The target is a DUF2325 domain-containing protein from Lachnospiraceae, and the binder is a nanobody.

Target sequence: MSIVIIGGNERMVTRYENLCESYGCKAKVFVKENSSIKKKMGCPDLLLLFTNTVSHKMVMNASQEAKRNNIPIRRIHRASTAALQSVLEDIKGEEK

Starting nanobody: EVQLVESGGGLVQAGGSLRLSCVASGIILSDHRIAWYRQPPGNERDWVATIYRTKTYYADSVKGRFTVSRDNAKNTLYLQMNSLEPEDTATYYCWDARNDIWGQGTLVTVSS

This is the structural model for those sequences.
């Protein structure tokens, strides 16, 4: 399962990646908006947005690209490992 | 202080078996998500297996060959590796997700 993460804290990128991998997922993280995200994002199985760290413009652009390619979106308000873990547990069916 | 110490690596012939250990201090392993990773020479670190509570997860490349287990009395995580292939050659690490702590690694070399 491939995941693209947009936003978050730059210092936490490796922790986001390791956490996703420990659930059997591969992650690409884009902390800052840049022109290459569309090219590098590809077609992941899931798009995660840390909404408190990104502009409304960035959210809208990512959402539009995801809709164009039928990519599911999850929005997370806080850019924390606990919040990311909660989403991963829900997706992978842990705790159920 | 949280520490993870891997051991049990070595040289083994293809088709052979090896059991790695990860001894933890400063945490109770049964309460934590712990994973095995490996880094083949000159390559990126790859996820191998995870244990959390009663659930175990495996990368497709090791399913059916590797088994992760935990001995709570010894606070030790094991990786039983069977049917080893040269592609399994790597330094193997254990990782505690809660504290973001890695062990020093133990080298496994599989010769053909």
């Amino acid at each position: 399962m491939s995941i693209v993460i947009i936003g978050g804290n730059e210092r936490m990128v490796t922790r986001y990646e390791n956490l996703c991998e420990s659930y059997g997922c591969k992650a690409k993280v884009f902390v800052k908006e840049n022109s290459s995200i569309k090219k590098k994002m590809g077609c992941p199985d899931l798009l995660l947005l840390f909404t408190n760290t990104v502009s409304h413009k960035m959210v809208m652009n990512a959402s539009q690209e995801a809709k164009r390619n039928n990519i599911p979106i999850r929005r997370i308000h806080r850019a924390s490992t606990a919040a990311l873990q909660s989403v991963l547990e829900d997706i992978k069916g842990e705790e159920k | 202080e949280v520490q993870l110490v891997e051991s049990g690596g070595g040289l083994v012939q293809a088709g052979g078996s090896l059991r790695l250990s990860c001894v933890a201090s400063g945490i109770i392993l049964s309460d934590h998500r712990i994973a095995w990773y490996r880094q083949p020479p000159g390559n990126e670190r790859d996820w191998v297996a995870t244990i959390y509570r009663t659930k175990t997860y495996y990368a497709d490349s090791v399913k059916g060959r590797f088994t992760v287990s935990r001995d709570n009395a010894k606070n030790t995580l094991y990786l039983q590796m069977n049917s080893l292939e040269p592609e399994d050659t790597a330094t193997y690490y254990c990782w505690d997700a809660r504290n973001d702590i890695w062990g020093q690694g133990t080298l496994v070399t599989v010769s053909s």

Numbering runs sequentially along each chain, not by an antibody scheme. The target's site combines a helical stretch from R15 to Y23, the adjoining G24, helical residues T81, Q85 and K92, and a terminal loop from G93 to K96.

At the start, the binder's CDR3 and framework residues Y37, W47 and W102 lie along the first stretch. CDR2 mostly faces the terminal loop, and R33 in CDR1 reaches both. Each trial mutates the best design so far, called the parent sequence. All structures and outcomes here are computed predictions, untested by experiment.

## Trial 1: position 98

R to L at position 98 likely makes the binder looser than the parent sequence. In CDR3, R98 only grazes the target's R15, so its contacts do not explain the loss, and the variant cannot be placed reliably on the target.

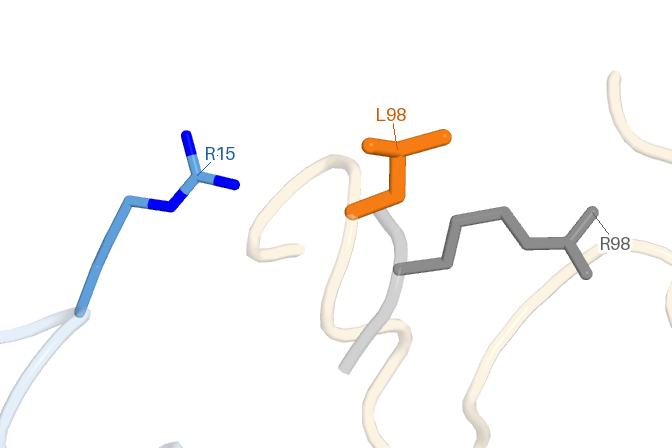
R to L at position 98, with the old side chain in gray, the new one in orange and the target's R15 in blue. These views use one predicted model apiece and draw its polar contacts as dashes; some don't hold up in repeat predictions, and the text doesn't count them.

## Trial 2: position 57

With Y to R at position 57, affinity is estimated to be lower than that of the parent sequence. This CDR2 tyrosine rests against the target's E94 and hydrogen-bonds to it. Arginine could in principle pair with glutamate, but no dependable pose emerges, suggesting that charge cannot replace the ring.

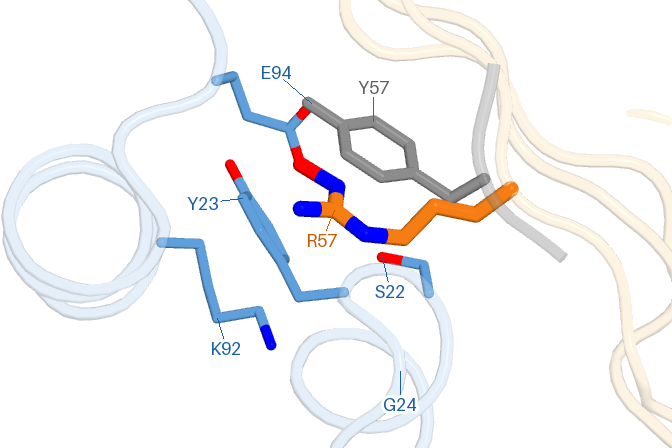
Y to R at position 57, near target residues Y23, K92 and E94.

## Trial 3: position 33

In a word, the prediction for R to Y at position 33 is worse. R33 lies against the target's Y23, hydrogen-bonds to it and forms a salt bridge with E94. Tyrosine lacks the charge for that bridge, which may be why the variant's placement is uncertain.

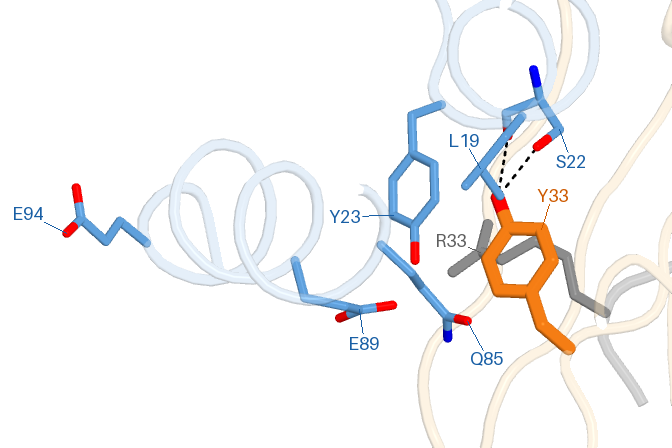
R to Y at position 33, with target residues S22, Y23 and E94.

## Trial 4: positions 52 and 95

With Y to R at position 52 and W to R at position 95, the interaction is predicted to weaken. Y52 in CDR2 hardly reaches the target's E89, E94 and E95, while W95 in CDR3 covers its N18, L19 and S22. Losing that broad ring could be costly, but the variant has no clear pose and neither mutation is isolated.

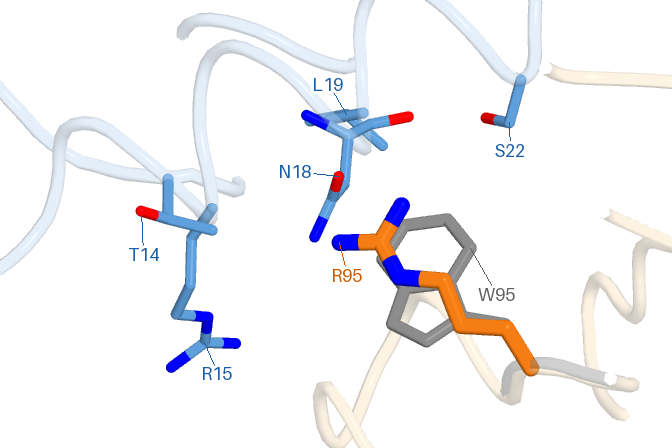
W to R at position 95, overlaid on the parent's pose beside target residues N18, L19 and S22.

## Trial 5: position 57

Y to N at position 57 likely loosens binding. Asparagine can form hydrogen bonds, but is probably too short to reproduce tyrosine's bond and packing with the target's E94. How the variant would sit is unresolved.

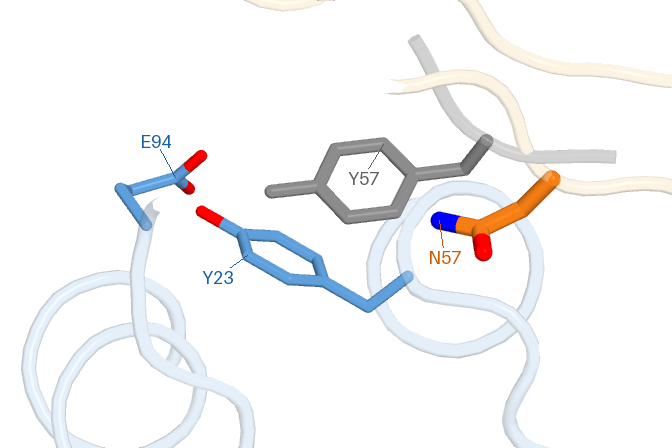
Y to N at position 57, with target residues Y23 and E94.

## Trial 6: positions 33 and 57

Combining R to K at position 33 with Y to W at position 57 gives a lower estimated affinity. Both original residues engage the target's E94. The replacements keep a positive charge and an aromatic ring, yet yield no trustworthy pose, hinting that exact shape matters at one position or both.

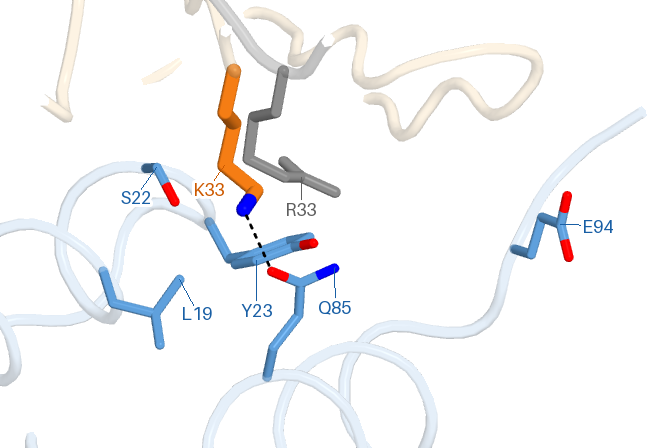
R to K at position 33, near target residues S22, Y23 and E94.

## Trial 7: position 55

The one-word prediction for K to H at position 55 is better. In CDR2, lysine's hydrogen bond to the backbone of the target's G93 gives way to a histidine ring resting on E94. The binder's R53 gains a hydrogen bond to the target's K96 backbone, while W95 loses its packing with target L19, and W102 with target N18. A better fit at the terminal loop may outweigh those losses. This variant becomes the parent sequence.

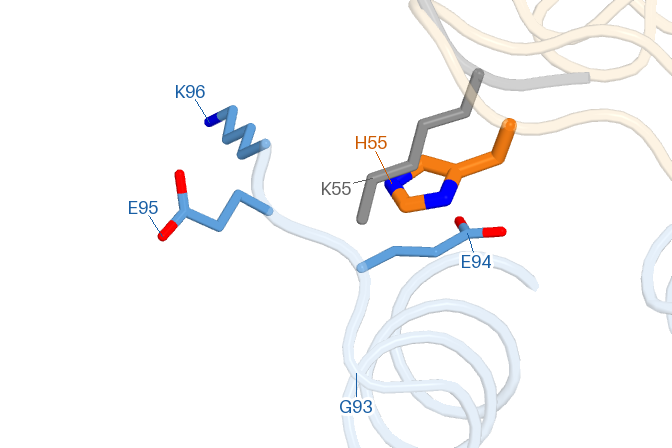
K to H at position 55, beside target residues G93 to K96.

## Trial 8: position 53

With R to E at position 53, the modelled interaction weakens. R53 in CDR2 hydrogen-bonds to the backbone of the target's E95 and K96 and leans on K96. The variant has no reliable pose, plausibly because glutamate cannot donate such bonds and brings negative charge to an acidic loop.

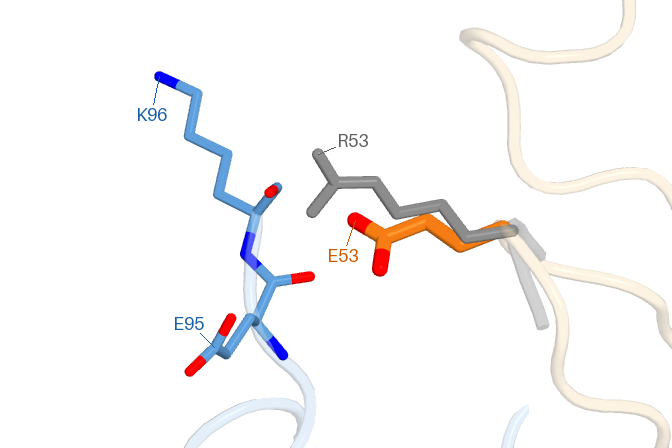
R to E at position 53, overlaid on the parent's pose with target residues E95 and K96.

## Trial 9: positions 33 and 57

R to Y at position 33 together with Y to N at position 57 likely makes a far looser binder. In the parent sequence, both residues contact the target's Y23 and E94. Each mutation was unfavorable alone in the starting design, and together they leave the binding mode undefined.

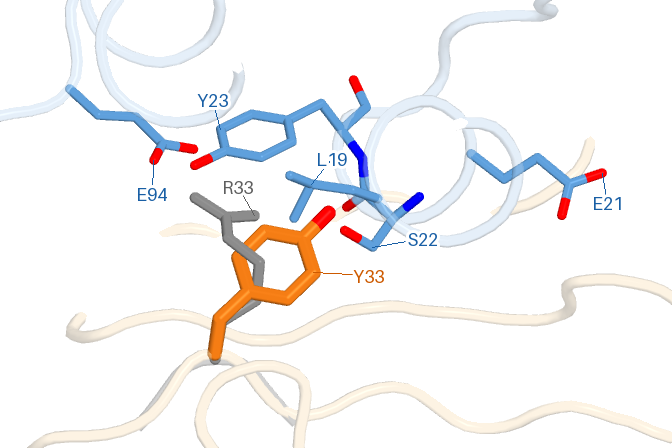
R to Y at position 33, overlaid on the parent's pose near target residues S22, Y23 and E94.

## Trial 10: position 50

For T to S at position 50, estimated affinity is much higher than that of the parent sequence. At this CDR2 position, both side chains touch the target's S22 and hydrogen-bond to its backbone. The gains appear nearby: the binder's R33 now presses against S22, and its Y37 adds hydrogen bonds to the target's N18 and E21. Removing a methyl group while keeping the hydroxyl may let the binder settle better against the helix. S50 is carried forward.

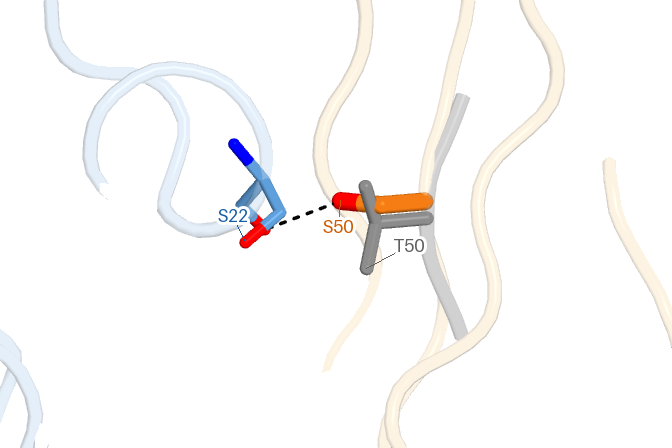
T to S at position 50, with the target's S22.

## Trial 11: positions 52 and 100

For Y to V at position 52 with D to A at position 100, the forecast is much worse. Y52 only skims the target's E94, whereas D100 in CDR3 touches its R15 and forms a salt bridge. Losing that charge pair is a plausible cause, but the pose is uncertain and valine may also contribute.

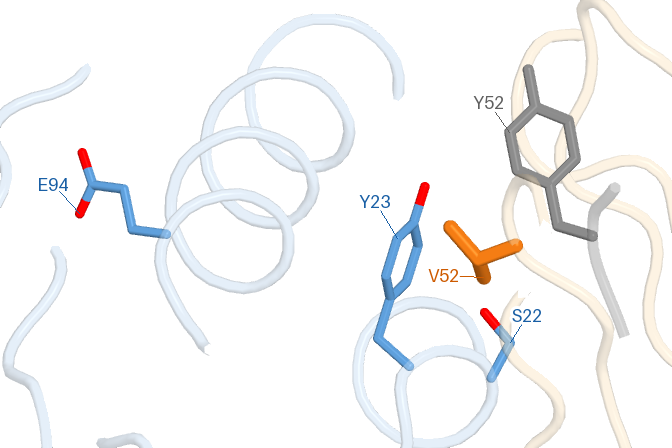
Y to V at position 52, near target residues S22, Y23 and E94.

## Trial 12: position 97

With A to W at position 97, the interaction is predicted to weaken sharply. A97 in CDR3 hydrogen-bonds through its own backbone to the target's R15. The variant finds no convincing placement, perhaps because these surroundings cannot accommodate so large a ring.

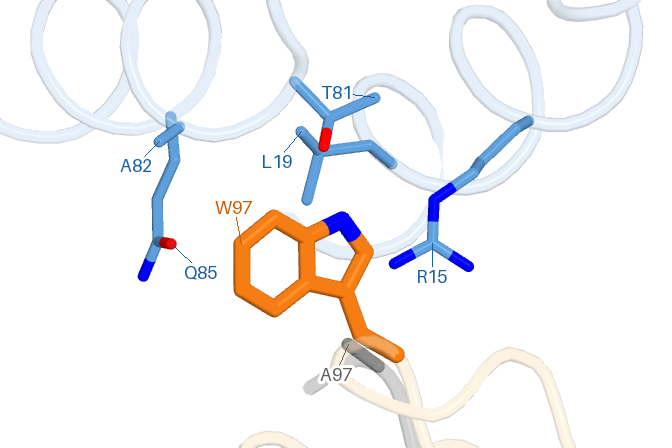
A to W at position 97, with target residues R15, L19, T81 and Q85.

## Trial 13: position 52

Y to S at position 52 likely makes the binder tighter. Tyrosine makes only glancing contact with the target's E94, but serine hydrogen-bonds to it. The shorter side chain seems to put its hydroxyl where the carboxylate can use it. S52 joins H55 and S50 in the parent sequence.

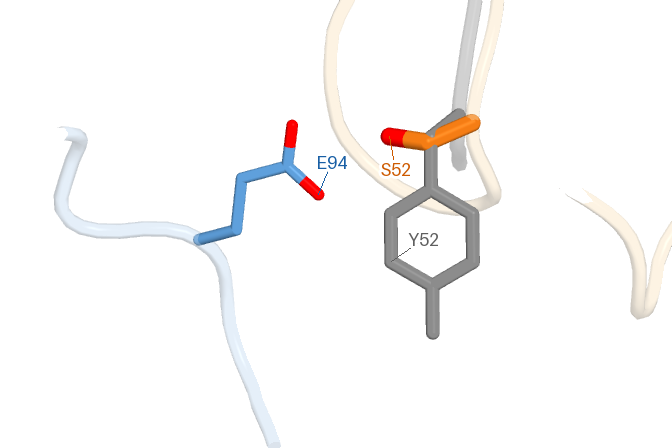
Y to S at position 52, with the target's E94.

## Trial 14: positions 33 and 57

With R to V at position 33 and Y to H at position 57, estimated affinity falls far below that of the parent sequence. V33 touches the target's L19, Y23 and Q85, but lacks arginine's hydrogen bonds and salt bridge. H57 meets the target's S22, Y23 and K92, giving up tyrosine's contacts with G24 and E94. The binder's Y37 also loses its bond to the target's N18 backbone. New packing by the binder's W47 and S52 apparently cannot repay these polar losses.

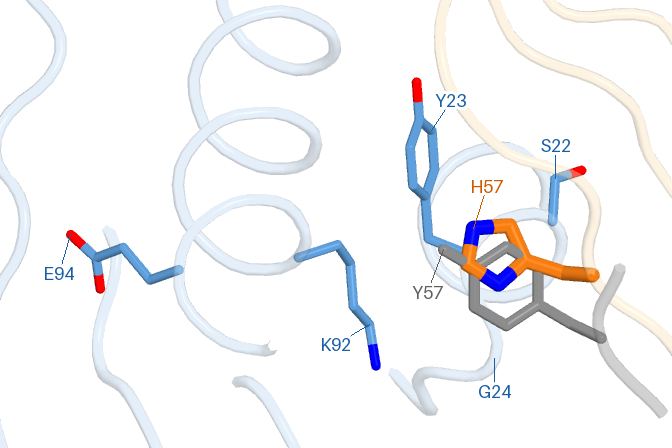
Y to H at position 57, near target residues S22, Y23, K92 and E94.

## Trial 15: position 97

A to W at position 97, now alongside S52, is in a word worse by prediction. Alanine here scarcely meets the target's R15 and L19. Tryptophan lies against both and T81, hydrogen-bonds to Q85 and bonds to R15 through its backbone. However, the binder's Y37 loses its bond to the target's N18 backbone. Added contacts may come at a cost to the fit elsewhere.

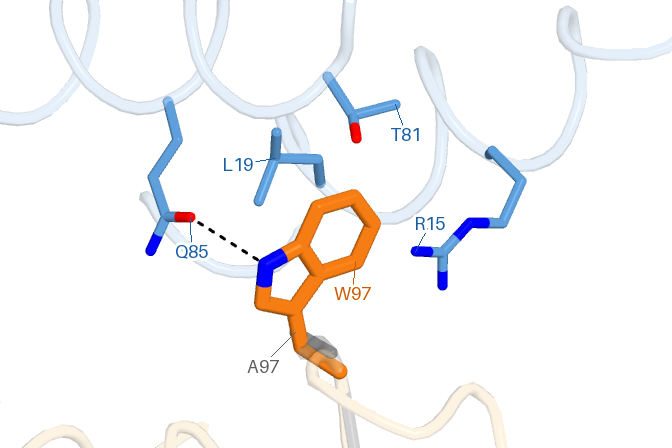
A to W at position 97, among target residues R15, L19, T81 and Q85.

## Trial 16: positions 33 and 100

With R to Y at position 33 and D to L at position 100, the computed interaction is greatly weakened. R33 links the target's S22, Y23 and E94, while D100 now simply rests against its R15. No credible pose results. The earlier result for tyrosine alone makes position 33 a suspect, though leucine's share is unknown.

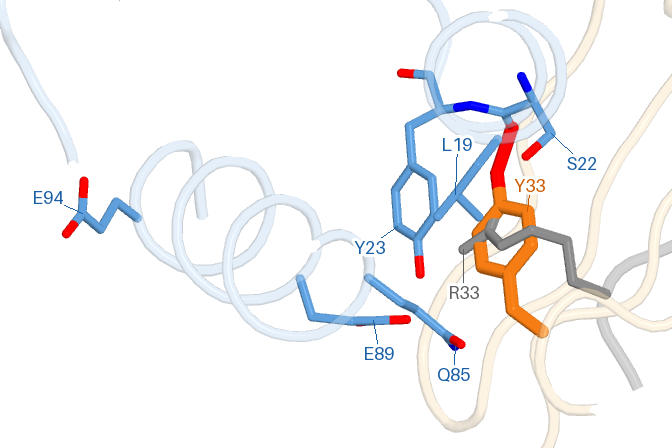
R to Y at position 33, beside target residues S22, Y23 and E94.

## Trial 17: position 57

Y to L at position 57 likely makes the binder much looser. Tyrosine spans the target's Y23, G24, K92 and E94 and hydrogen-bonds to E94, whereas leucine reaches only Y23. Other contacts shift, with some gains, but the binder's R33 loses a hydrogen bond to target Y23, and Y37 one to target N18. Hydrophobic bulk alone appears insufficient here.

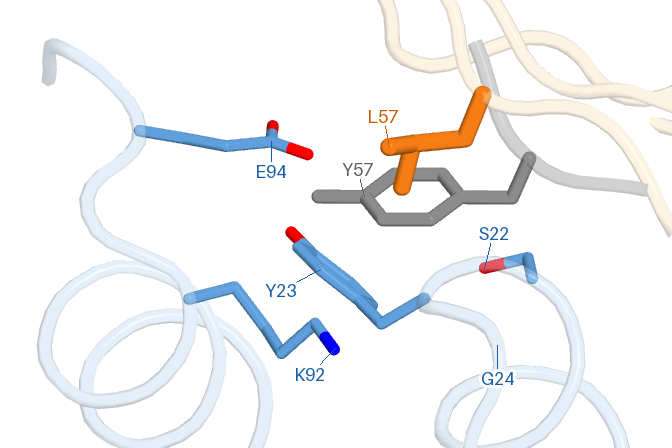
Y to L at position 57, with target residues Y23, G24, K92 and E94.

## Trial 18: positions 95 and 97

With W to H at position 95 and A to W at position 97, affinity is estimated to exceed that of the parent sequence. H95 keeps the contact with the target's N18, while W97 covers its R15, N18, L19 and T81 and hydrogen-bonds with R15. The binder's Y37 shifts its packing from target N18 to E21, and R33 and W47 gain hydrogen bonds to target S22 and the E21 backbone, respectively.

W97 alone was unfavorable in this same parent, so H95 makes the difference, perhaps by leaving room for the new ring. Y37 again loses its bond to the N18 backbone, so that loss alone cannot explain trial 15. Both mutations are kept.

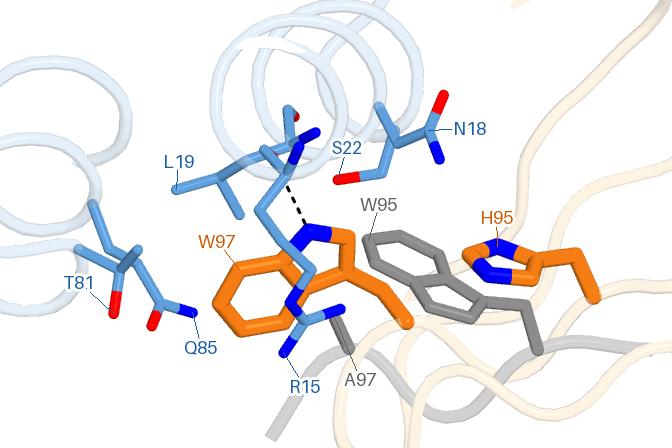
W to H at position 95 and A to W at position 97, with target residues R15, N18, L19 and T81.

## Trial 19: position 53

Put briefly, R to E at position 53 is predicted to be far worse. R53 still hydrogen-bonds to the backbone of the target's E95 and K96, and the variant again lacks a settled pose. As before, lost donors and charge repulsion are plausible causes.

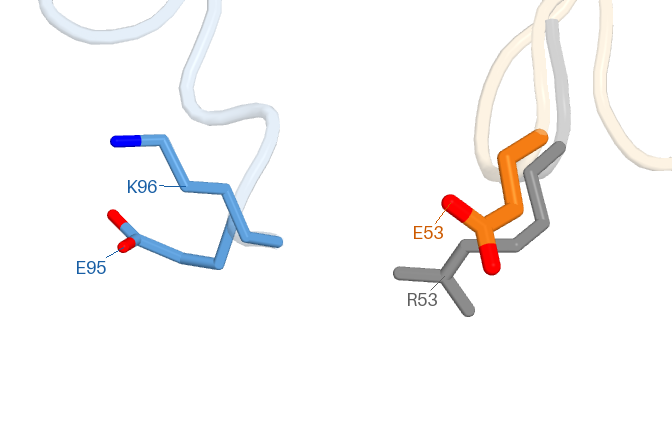
R to E at position 53, overlaid on the parent's pose beside target residues E95 and K96.

## The resulting design

The best design comes from trial 18 and is predicted to bind far better than the starting nanobody. Its new residues are S50, S52, H55, H95 and W97, and its interface is modelled with confidence.

Final sequence: EVQLVESGGGLVQAGGSLRLSCVASGIILSDHRIAWYRQPPGNERDWVASISRTHTYYADSVKGRFTVSRDNAKNTLYLQMNSLEPEDTATYYCHDWRNDIWGQGTLVTVSS

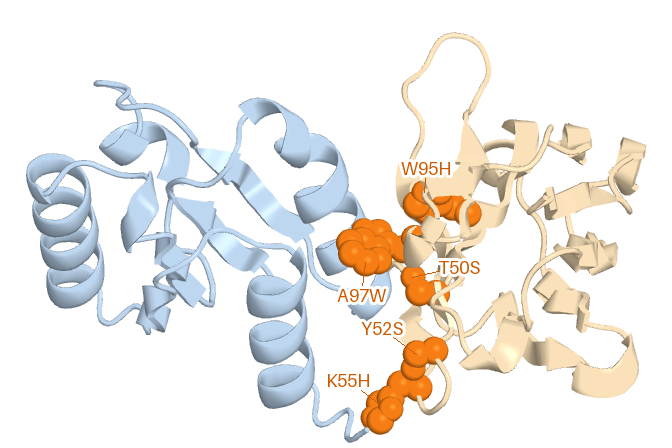
The final complex, with the target in pale blue, the binder in pale orange and the side chains changed from the start as orange spheres.

## What this target wants

The predictions favor arginine at binder position 33 and tyrosine at 57, both spanning the target's Y23 and E94. Around the target's terminal loop, they favor a small hydroxyl side chain at 52, arginine's hydrogen-bond donors at 53 and a histidine ring at 55.

Along the target's R15 to Y23 helix, they favor serine over threonine at binder position 50, with framework residues Y37 and W47 supplying further contacts. Tryptophan at 97 is favored only in company with the smaller histidine at 95, which was never tested alone.

The predictions argue against replacing the binder's R33 or Y57, placing glutamate at 53 or leucine at 98, and having tryptophan at both 95 and 97. Keeping D100 is prudent, although it was only ever changed alongside another residue.